# Substitutions in a minibinder against FabZ

The target is 3-hydroxyacyl-[acyl-carrier-protein] dehydratase FabZ, from Planctomycetota.

Target sequence: MKSLTQEQIKEQIPHRDPFLWLDEVVEMNETSIHAKKLITDDLDVFRGHYPNFPILPGVLQCEAAFQAGAVLIAQILETGTGEVPVVTRLNNVQFRKMVRPGDTLDIEVELTEQLSNAFFLKGKVSVSGKVTVRLEFACSAANPSA

Starting minibinder sequence: GEVKIYLDEVDKKDPEIKEKAKKLVEKAKKEAKIDEDEAYVDVFERDGKRYYAIFFPNDQAFVFDENGKLFYSFPFG

The two are predicted to dock like this:
């Protein structure tokens, strides 16, 4: 069980500002991860989605779950190979609540199965203990320079 | 069939919110011809006005104000 700062997250995954959707990992083990992201009112997306009615697009909630899954899978992948997890399938997405400026995302992802280089995960995003989205997704390990 | 509506614990104890949510879910289903038997409703306030965000399992969502006026829908794009 360990935690990660954002700088340590950047050591694990290639995502960077303005497309890094994790602030920290609160806790993770071999099969699960709990990360957080503060949704501030100055995010560029809110200028267009929507003027006078800022709502975080649902796809960015999913992206936060993908990045948390990538951190989790990075613990499994062999260091130095250059392999990163790439999302290959997204299933059973259920949005249940709007995310607004000032909300902190609690991103929880669980590795449910691994078959060779294919990883299967469940995700849940919450705000103040209330689920905003549930999803299932699959990743494959791949070398981005290939 | 009756649509199963999920509200948080505070909202489901408020009869006015429950009745309004039920009416707005049925309104969204009828107008957008949605064939789902459940919906999640997030009730929130912004600038002193109450809004009802309705989420269906098929990724369609609708936001109504307290008077039943549609503010936007997703993925109506």
């Amino acid at each position: 069980m360990k935690s990660l700062t954002q700088e340590q997250i950047k050591e694990q995954i290639p995502h960077r500002d303005p497309f890094l959707w994790l602030d920290e990992v609160v806790e993770m083990n071999e099969t699960s991860i709990h990360a957080k992201k503060l949704i501030t009112d100055d995010l560029d997306v809110f200028r267009g989605h929507y003027p006078n009615f800022p709502i975080l697009p649902g796809v960015l909630q999913c992206e936060a779950a993908f990045q948390a899954g990538a951190v989790l899978i990075a613990q499994i992948l062999e260091t130095g190979t250059g392999e990163v997890p790439v999302v290959t399938r997204l299933n059973n997405v259920q949005f249940r609540k709007m995310v607004r400026p000032g909300d902190t995302l609690d991103i929880e992802v669980e590795l449910t199965e691994q078959l060779s280089n294919a990883f299967f995960l469940k995700g849940k995003v919450s705000v103040s203990g209330k689920v905003t989205v549930r999803l299932e997704f699959a990743c494959s390990a791949a070398n981005p320079s290939a | 069939g009756e649509v199963k509506i999920y509200l948080d614990e505070v909202d489901k104890k408020d009869p006015e919110i429950k009745e309004k949510a039920k009416k707005l879910v049925e309104k969204a289903k009828k107008e957008a011809k949605i064939d789902e038997d459940e919906a999640y409703v997030d009730v929130f306030e912004r600038d002193g006005k109450r809004y009802y965000a309705i989420f269906f399992p098929n990724d369609q969502a609708f936001v109504f104000d307290e008077n039943g006026k549609l503010f936007y829908s997703f993925p109506f794009g």

All structures and binding outcomes here are computed predictions, not laboratory measurements.

## Candidate 1: Asp59Asn

With Asp59Asn in place, the target is predicted to be engaged better than by the starting design. The start has no reliable placement on FabZ, whereas Asn59, on the binder's fourth strand, hydrogen-bonds to the backbone of target Val93 and Phe95 and rests against Phe95. Asparagine is about the size of aspartate but is uncharged and can donate hydrogen bonds, which probably suits this exposed backbone. This candidate becomes the running best.

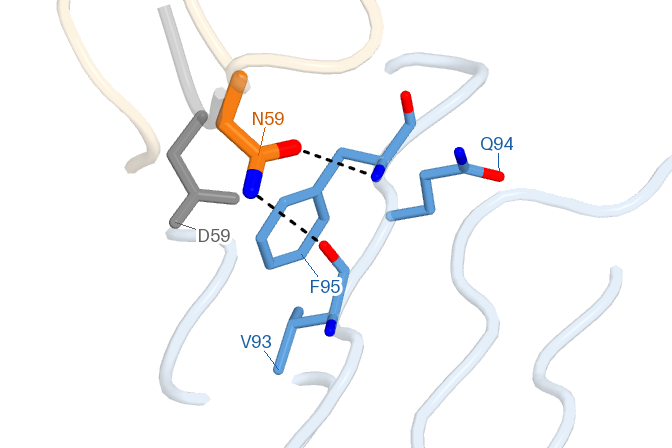
Asp59Asn beside target Val93, Gln94 and Phe95, with the old side chain gray, the new one orange and target residues blue. Dashes in these pictures mark polar contacts in a single prediction; a bond that most other predictions lack is treated as absent in the text.

## Candidate 2: Pro57Gln

With Pro57Gln in place, predicted binding stays about level. The proline sits in a binder loop and only grazes target Gln94, and glutamine does the same. Its amide finds no steady partner, which may be why so different a side chain matters so little. The running best keeps Pro57.

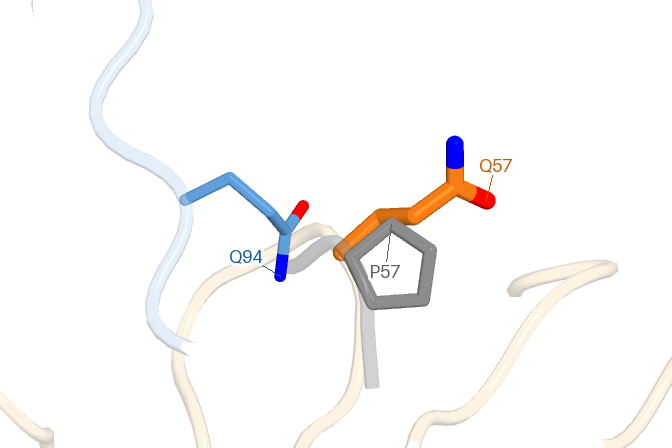
Pro57Gln next to target Gln94.

## Candidate 3: Phe76Tyr

Phe76Tyr is likely a wash for modelled binding. Phe76, in a loop at the binder's C-terminus, leans on target Phe95. Tyrosine keeps that contact, adds one with target Gly58, and hydrogen-bonds to target Gln61 and the Leu56 backbone. A hydroxyl must give up water to make such bonds, so cost and reward may cancel. The substitution is not kept.

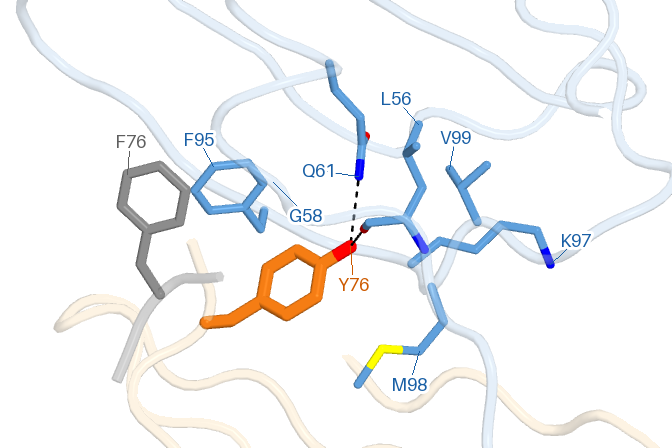
Phe76Tyr among target residues including Leu56, Gly58, Gln61 and Phe95.

## Candidate 4: Asp42Thr and Asn59Asp

For Asp42Thr with Asn59Asp, the predicted verdict is a large loss. In the running best, Asp42 on the binder's second strand forms a salt bridge with target Lys97 and a hydrogen bond to the backbone of target Met98. This candidate removes that charge along with the Asn59 amide, and no dependable complex emerges. The start also had Asp59 and lacked a reliable placement, so the reversion could be enough, and threonine's share is unknown. Both are dropped.

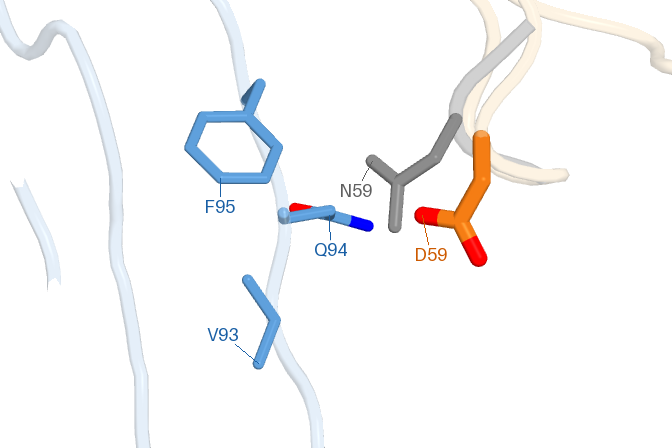
Asn59Asp, overlaid on the earlier design's pose, near target Val93, Gln94 and Phe95.

## Candidate 5: Tyr40Leu

I'd call Tyr40Leu a heavy loser for predicted binding. Tyr40, on the binder's second strand, lies against target Arg96, and with leucine the binder's position becomes uncertain. A flat aromatic ring offers arginine a broad face, which a shorter, branched side chain probably cannot replace. Tyr40 stays.

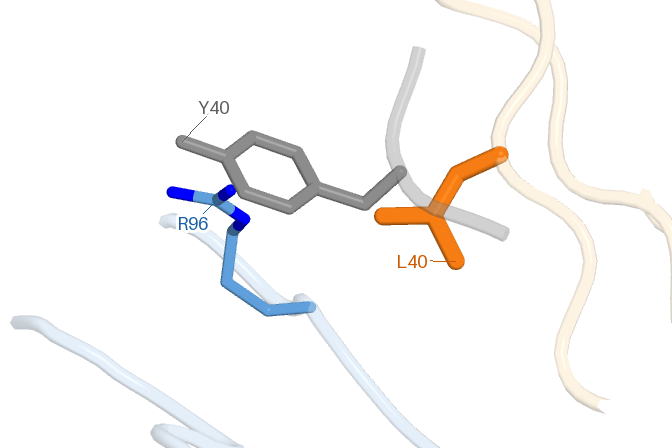
Tyr40Leu beside target Arg96.

## Candidate 6: Val10Glu

With Val10Glu in place, the modelled binder engages the target better than the running best does. Val10, in the binder's first helix, has no lasting contact with FabZ. Glutamate forms a salt bridge with target Lys130, and nearby binder Asp8 gains one with target Lys97. Extra negative charge appears to suit this pair of lysines. The running best now carries Asn59 and Glu10.

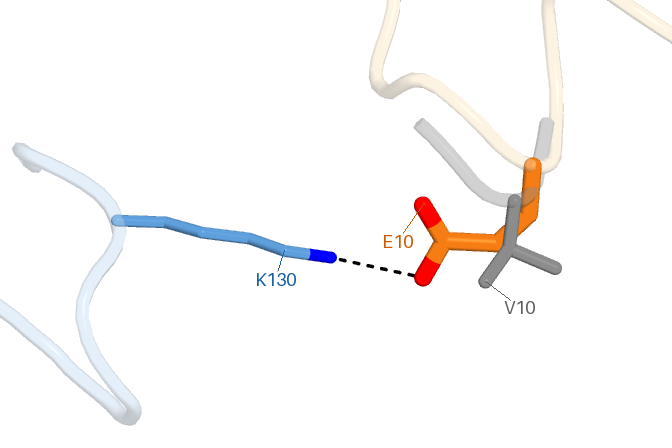
Val10Glu with target Lys130.

## Candidate 7: Asp42Ala and Phe44Tyr

Asp42Ala with Phe44Tyr is likely a major setback for predicted binding. Alanine cannot make the bonds that Asp42 makes to target Lys97 and Met98. Further along the same strand, Phe44 contacts target Phe53 and Arg100, and tyrosine adds a hydroxyl that needs room and a partner. The binder no longer docks convincingly, and either change could be responsible. Neither is carried forward.

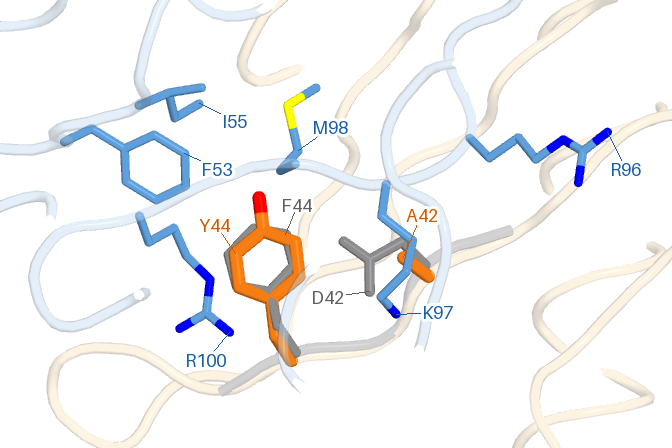
Asp42Ala and Phe44Tyr, overlaid on the earlier design's pose, with target residues including Phe53, Lys97, Met98 and Arg100.

## Candidate 8: Val63Phe

The computed verdict on Val63Phe is a large loss. Val63, on the binder's fourth strand, touches target Phe53, while the phenylalanine variant finds no trustworthy binding position. Both side chains are hydrophobic, so the likely trouble is shape: a large, rigid ring may not fit in the space beside Phe53. The running best is unchanged.

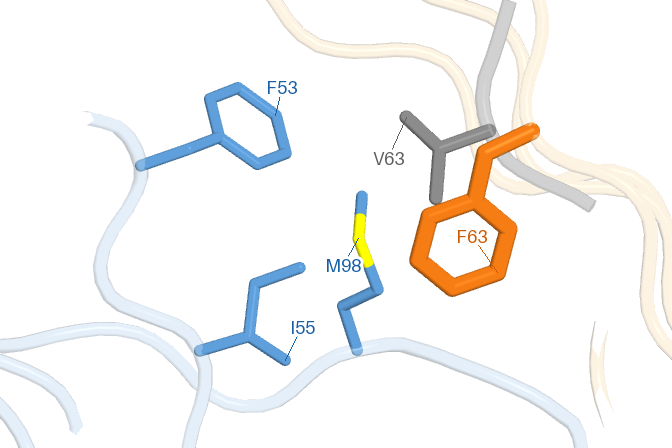
Val63Phe near target Phe53, Ile55 and Met98.

## Candidate 9: Asp42Phe

I'd call Asp42Phe a loser for predicted binding, by a wide margin. Phenylalanine can neither pair with the charge of target Lys97 nor take over the hydrogen bond to the Met98 backbone, and the complex becomes poorly defined. As a lone substitution, this shows that binder position 42 matters in itself, although added bulk may hurt alongside the lost polar bonds. Asp42 stays.

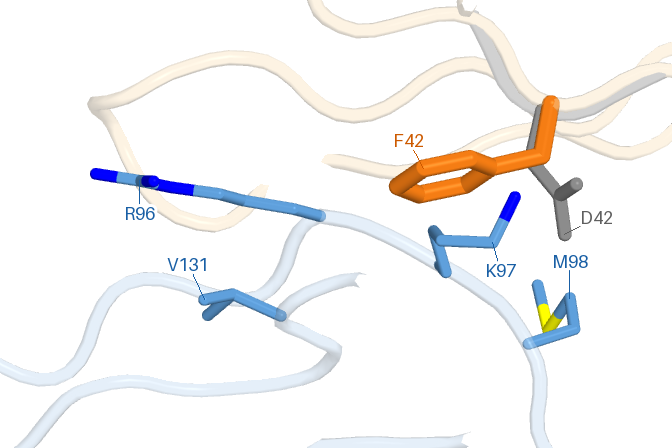
Asp42Phe, overlaid on the earlier design's pose, with target Arg96, Lys97, Met98 and Val131.

## Candidate 10: Phe55Gly

With Phe55Gly in place, the target is predicted to be engaged far worse than by the running best. From the binder's third strand, Phe55 lies across target Phe95, Arg96, Lys97 and Met98. Glycine removes that whole side chain and also tends to destabilize β-strands. Either effect could explain why the binder has no settled placement, and the substitution is discarded.

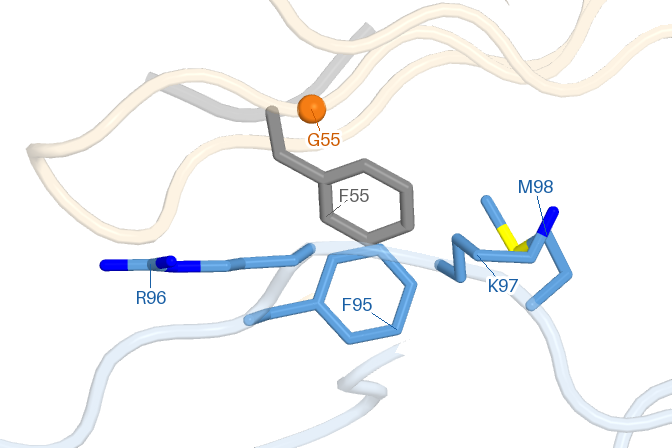
Phe55Gly against target Phe95, Arg96, Lys97 and Met98.

## Candidate 11: Asn59Thr

With Asn59Thr in place, predicted binding falls. Threonine holds no steady contact with FabZ, so the Asn59 hydrogen bonds to target Val93 and Phe95 disappear. Binder Pro57 and Asn58 now meet target Gln94, and Pro57 makes a backbone hydrogen bond with Phe95, but these do not make up the difference. Threonine is polar too, yet probably too short to stand in for the amide. Asn59 is retained.

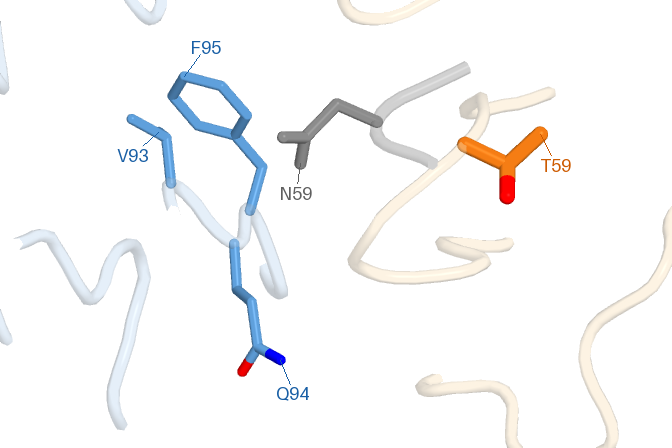
Asn59Thr beside target Val93, Gln94 and Phe95.

## Candidate 12: Asp8Ala and Tyr51Phe

Asp8Ala with Tyr51Phe is likely a setback for modelled binding. Asp8, in a binder loop, forms salt bridges with target Lys97 and Lys130, whereas alanine merely brushes Lys130. At position 51, on the binder's third strand, either ring rests on target Phe53. The contacts point to the lost charge as the cause, though this pair alone cannot establish that. Neither substitution is kept.

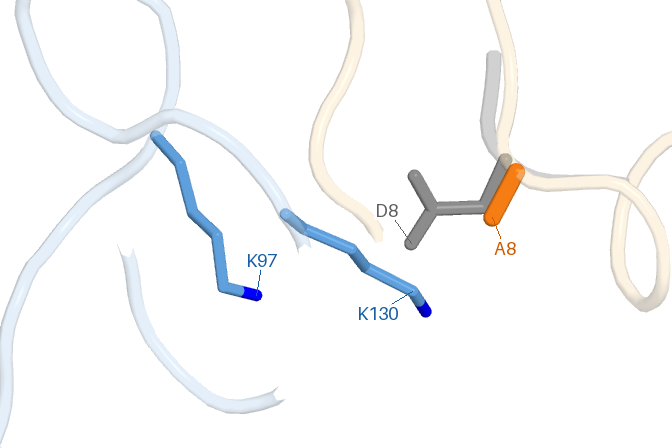
Asp8Ala with target Lys97 and Lys130.

## Candidate 13: Asp42His

For Asp42His, the predicted verdict is a large loss. Histidine can form hydrogen bonds, but it is bulkier than aspartate and offers target Lys97 no negative charge. The binder cannot be placed reliably, which suggests that polarity alone is not enough beside Lys97 and the Met98 backbone. The running best keeps its aspartate.

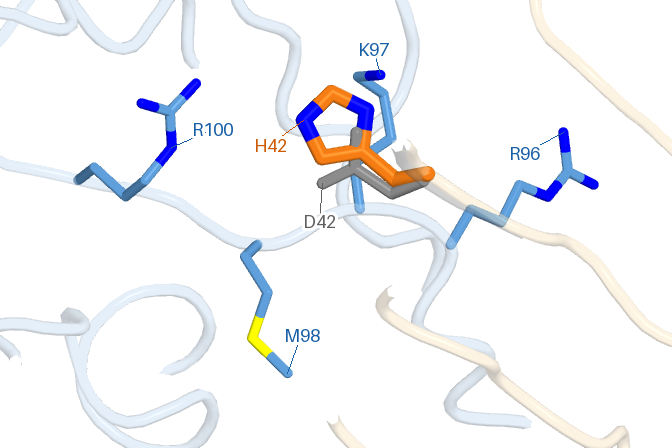
Asp42His, overlaid on the earlier design's pose, with target Arg96, Lys97, Met98 and Arg100.

## Candidate 14: Phe76Ile

I'd call Phe76Ile neutral for predicted binding. In the current running best, Phe76 touches target Val59, Val93 and Phe95. Isoleucine reaches only Phe95, and binder Asn59 loses its packing against that same residue. Since these losses cost little, position 76 seems to accept several sizeable side chains that reach Phe95. Phe76 remains in place.

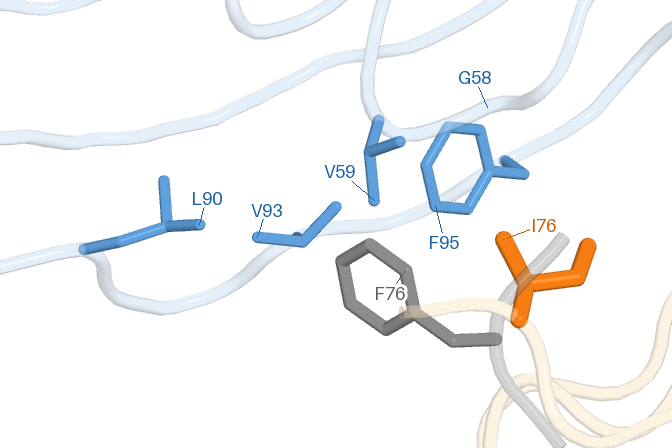
Phe76Ile among target Gly58, Val59, Leu90, Val93 and Phe95.

## Candidate 15: Pro57Gln and Val63Leu

With Pro57Gln and Val63Leu in place, the target is predicted to be engaged far better than by the running best. Gln57 skims target Val93 and Gln94, where proline had no stable contact, and Leu63 meets target Phe53 as valine did. New packing appears elsewhere: binder Tyr40 against target Gln94, binder Phe44 against target Met98, and binder Phe74 against target His49.

Leucine is longer than valine and more adaptable than phenylalanine, so it may seat the sheet more snugly. Pro57Gln alone was neutral in an earlier design, which hints at a role for leucine, but Val63Leu is not tested alone and the gain belongs to the pair. Both join the running best.

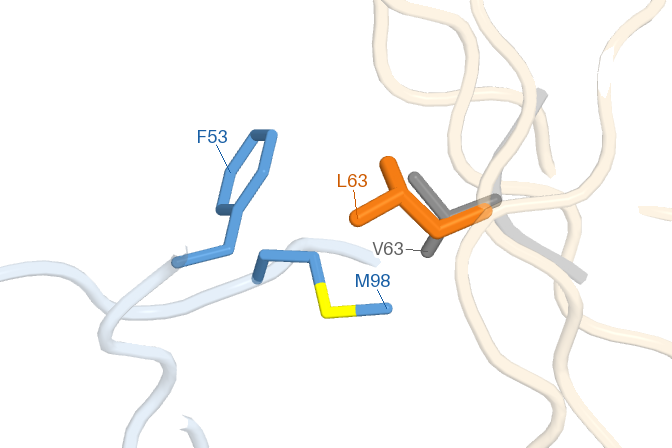
Val63Leu near target Phe53 and Met98.

## Candidate 16: Tyr51Gln

With Tyr51Gln in place, predicted binding falls sharply. Glutamine loses the ring's contact with target Phe53, and the interface shifts. Binder Phe74 leaves target His49 and Met98, and binder Phe76 leaves target Val59. Binder Tyr40 gains a hydrogen bond to target Arg96, while binder Leu63 and Tyr72 pick up target Met98 and Phe53 respectively, without making good the loss. A flexible amide seems a poor partner for Phe53, and Tyr51 stays.

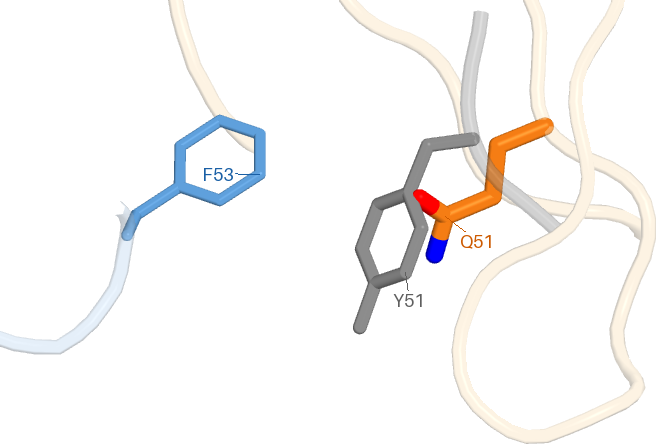
Tyr51Gln beside target Phe53.

## Candidate 17: Tyr40Glu and Phe44Gly

Tyr40Glu with Phe44Gly is likely a severe setback for computed binding. The binder's second strand loses two rings, one against target Gln94 and Arg96 and the other against target Phe53, Met98 and Arg100. Glutamate could in principle pair with Arg96, but no credible docking results. Lost packing is a plausible cause, although the two effects cannot be separated. Both are dropped.

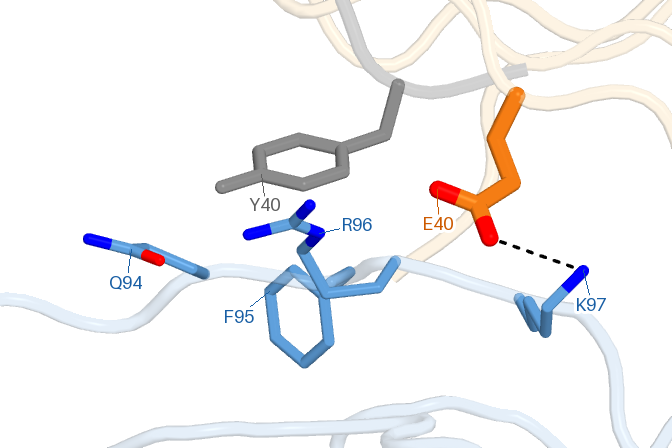
Tyr40Glu with target Gln94, Phe95, Arg96 and Lys97.

## Candidate 18: Tyr51Phe

The predicted verdict on Tyr51Phe is neutral. Phenylalanine sits against target Phe53 as tyrosine does. Set beside the glutamine result, this suggests that the ring matters and the hydroxyl is dispensable. It also strengthens the case that Asp8Ala caused the decline in candidate 12, though the surrounding design has since changed. The running best keeps Tyr51.

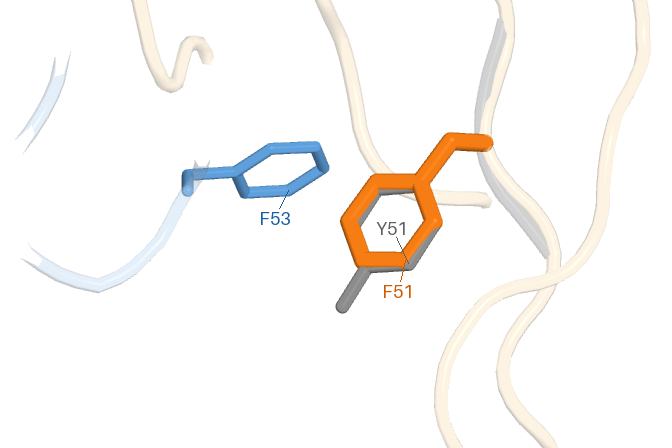
Tyr51Phe beside target Phe53.

## Candidate 19: Tyr40Gln and Phe74Leu

I'd call Tyr40Gln with Phe74Leu a heavy loser for predicted binding. Gln40 still lies against target Arg96 and hydrogen-bonds to it, but gives up target Gln94. Phe74, on the binder's fifth strand, spans target His49, Tyr50, Ile55 and Met98, of which leucine keeps only Tyr50. Target Met98 also loses binder Phe44 while gaining binder Leu63. Thinner packing probably explains the result, with neither substitution singled out, and neither is kept.

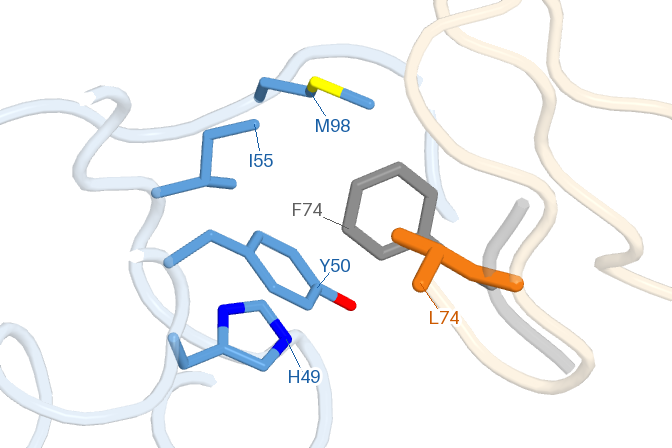
Phe74Leu among target His49, Tyr50, Ile55 and Met98.

## The design with Val10Glu, Pro57Gln, Asp59Asn and Val63Leu

Candidate 15 is the best of the series. It is predicted to bind far better than the start, with a confidently modelled interface.

Final sequence: GEVKIYLDEEDKKDPEIKEKAKKLVEKAKKEAKIDEDEAYVDVFERDGKRYYAIFFQNNQAFLFDENGKLFYSFPFG

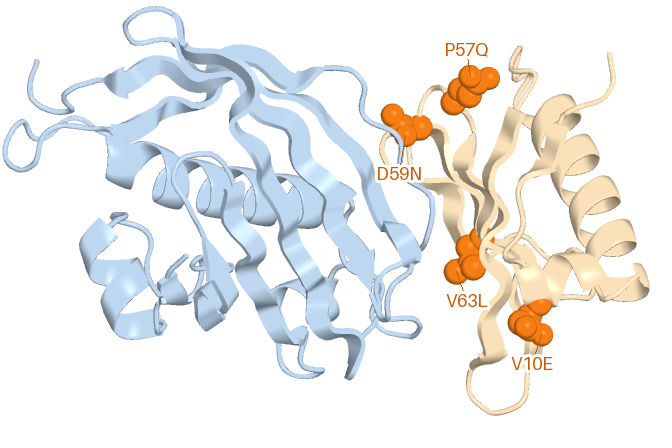
The whole final complex, with the target pale blue, the binder pale orange and side chains that differ from the start as orange spheres.

## What this target wants from a binder

Along the target loop from Val93 to Arg100, the predictions favor specific polar groups set among aromatic rings. Binder position 59 does best with asparagine bonding to the target backbone, and position 42 with aspartate meeting target Lys97 and Met98. Binder Tyr40 and Phe55 cover the same loop, and replacing either with a smaller side chain is costly. Binder Phe44 and Phe74 also make broad contacts, although they were changed only alongside other residues.

Around target Phe53, the predictions favor an aromatic ring at binder position 51 and an aliphatic side chain at 63, with the best result coming from Leu63 together with Gln57. Near target Lys97 and Lys130 they favor acidic residues at binder positions 8 and 10, although only Asp8 shows steady salt bridges in the final complex. Binder position 76 is more forgiving, accepting phenylalanine, tyrosine or isoleucine.

The predictions argue against aspartate or threonine at binder position 59, replacing Asp42, placing a bulky ring at 63, and stripping aromatic side chains from the face of the sheet that meets FabZ.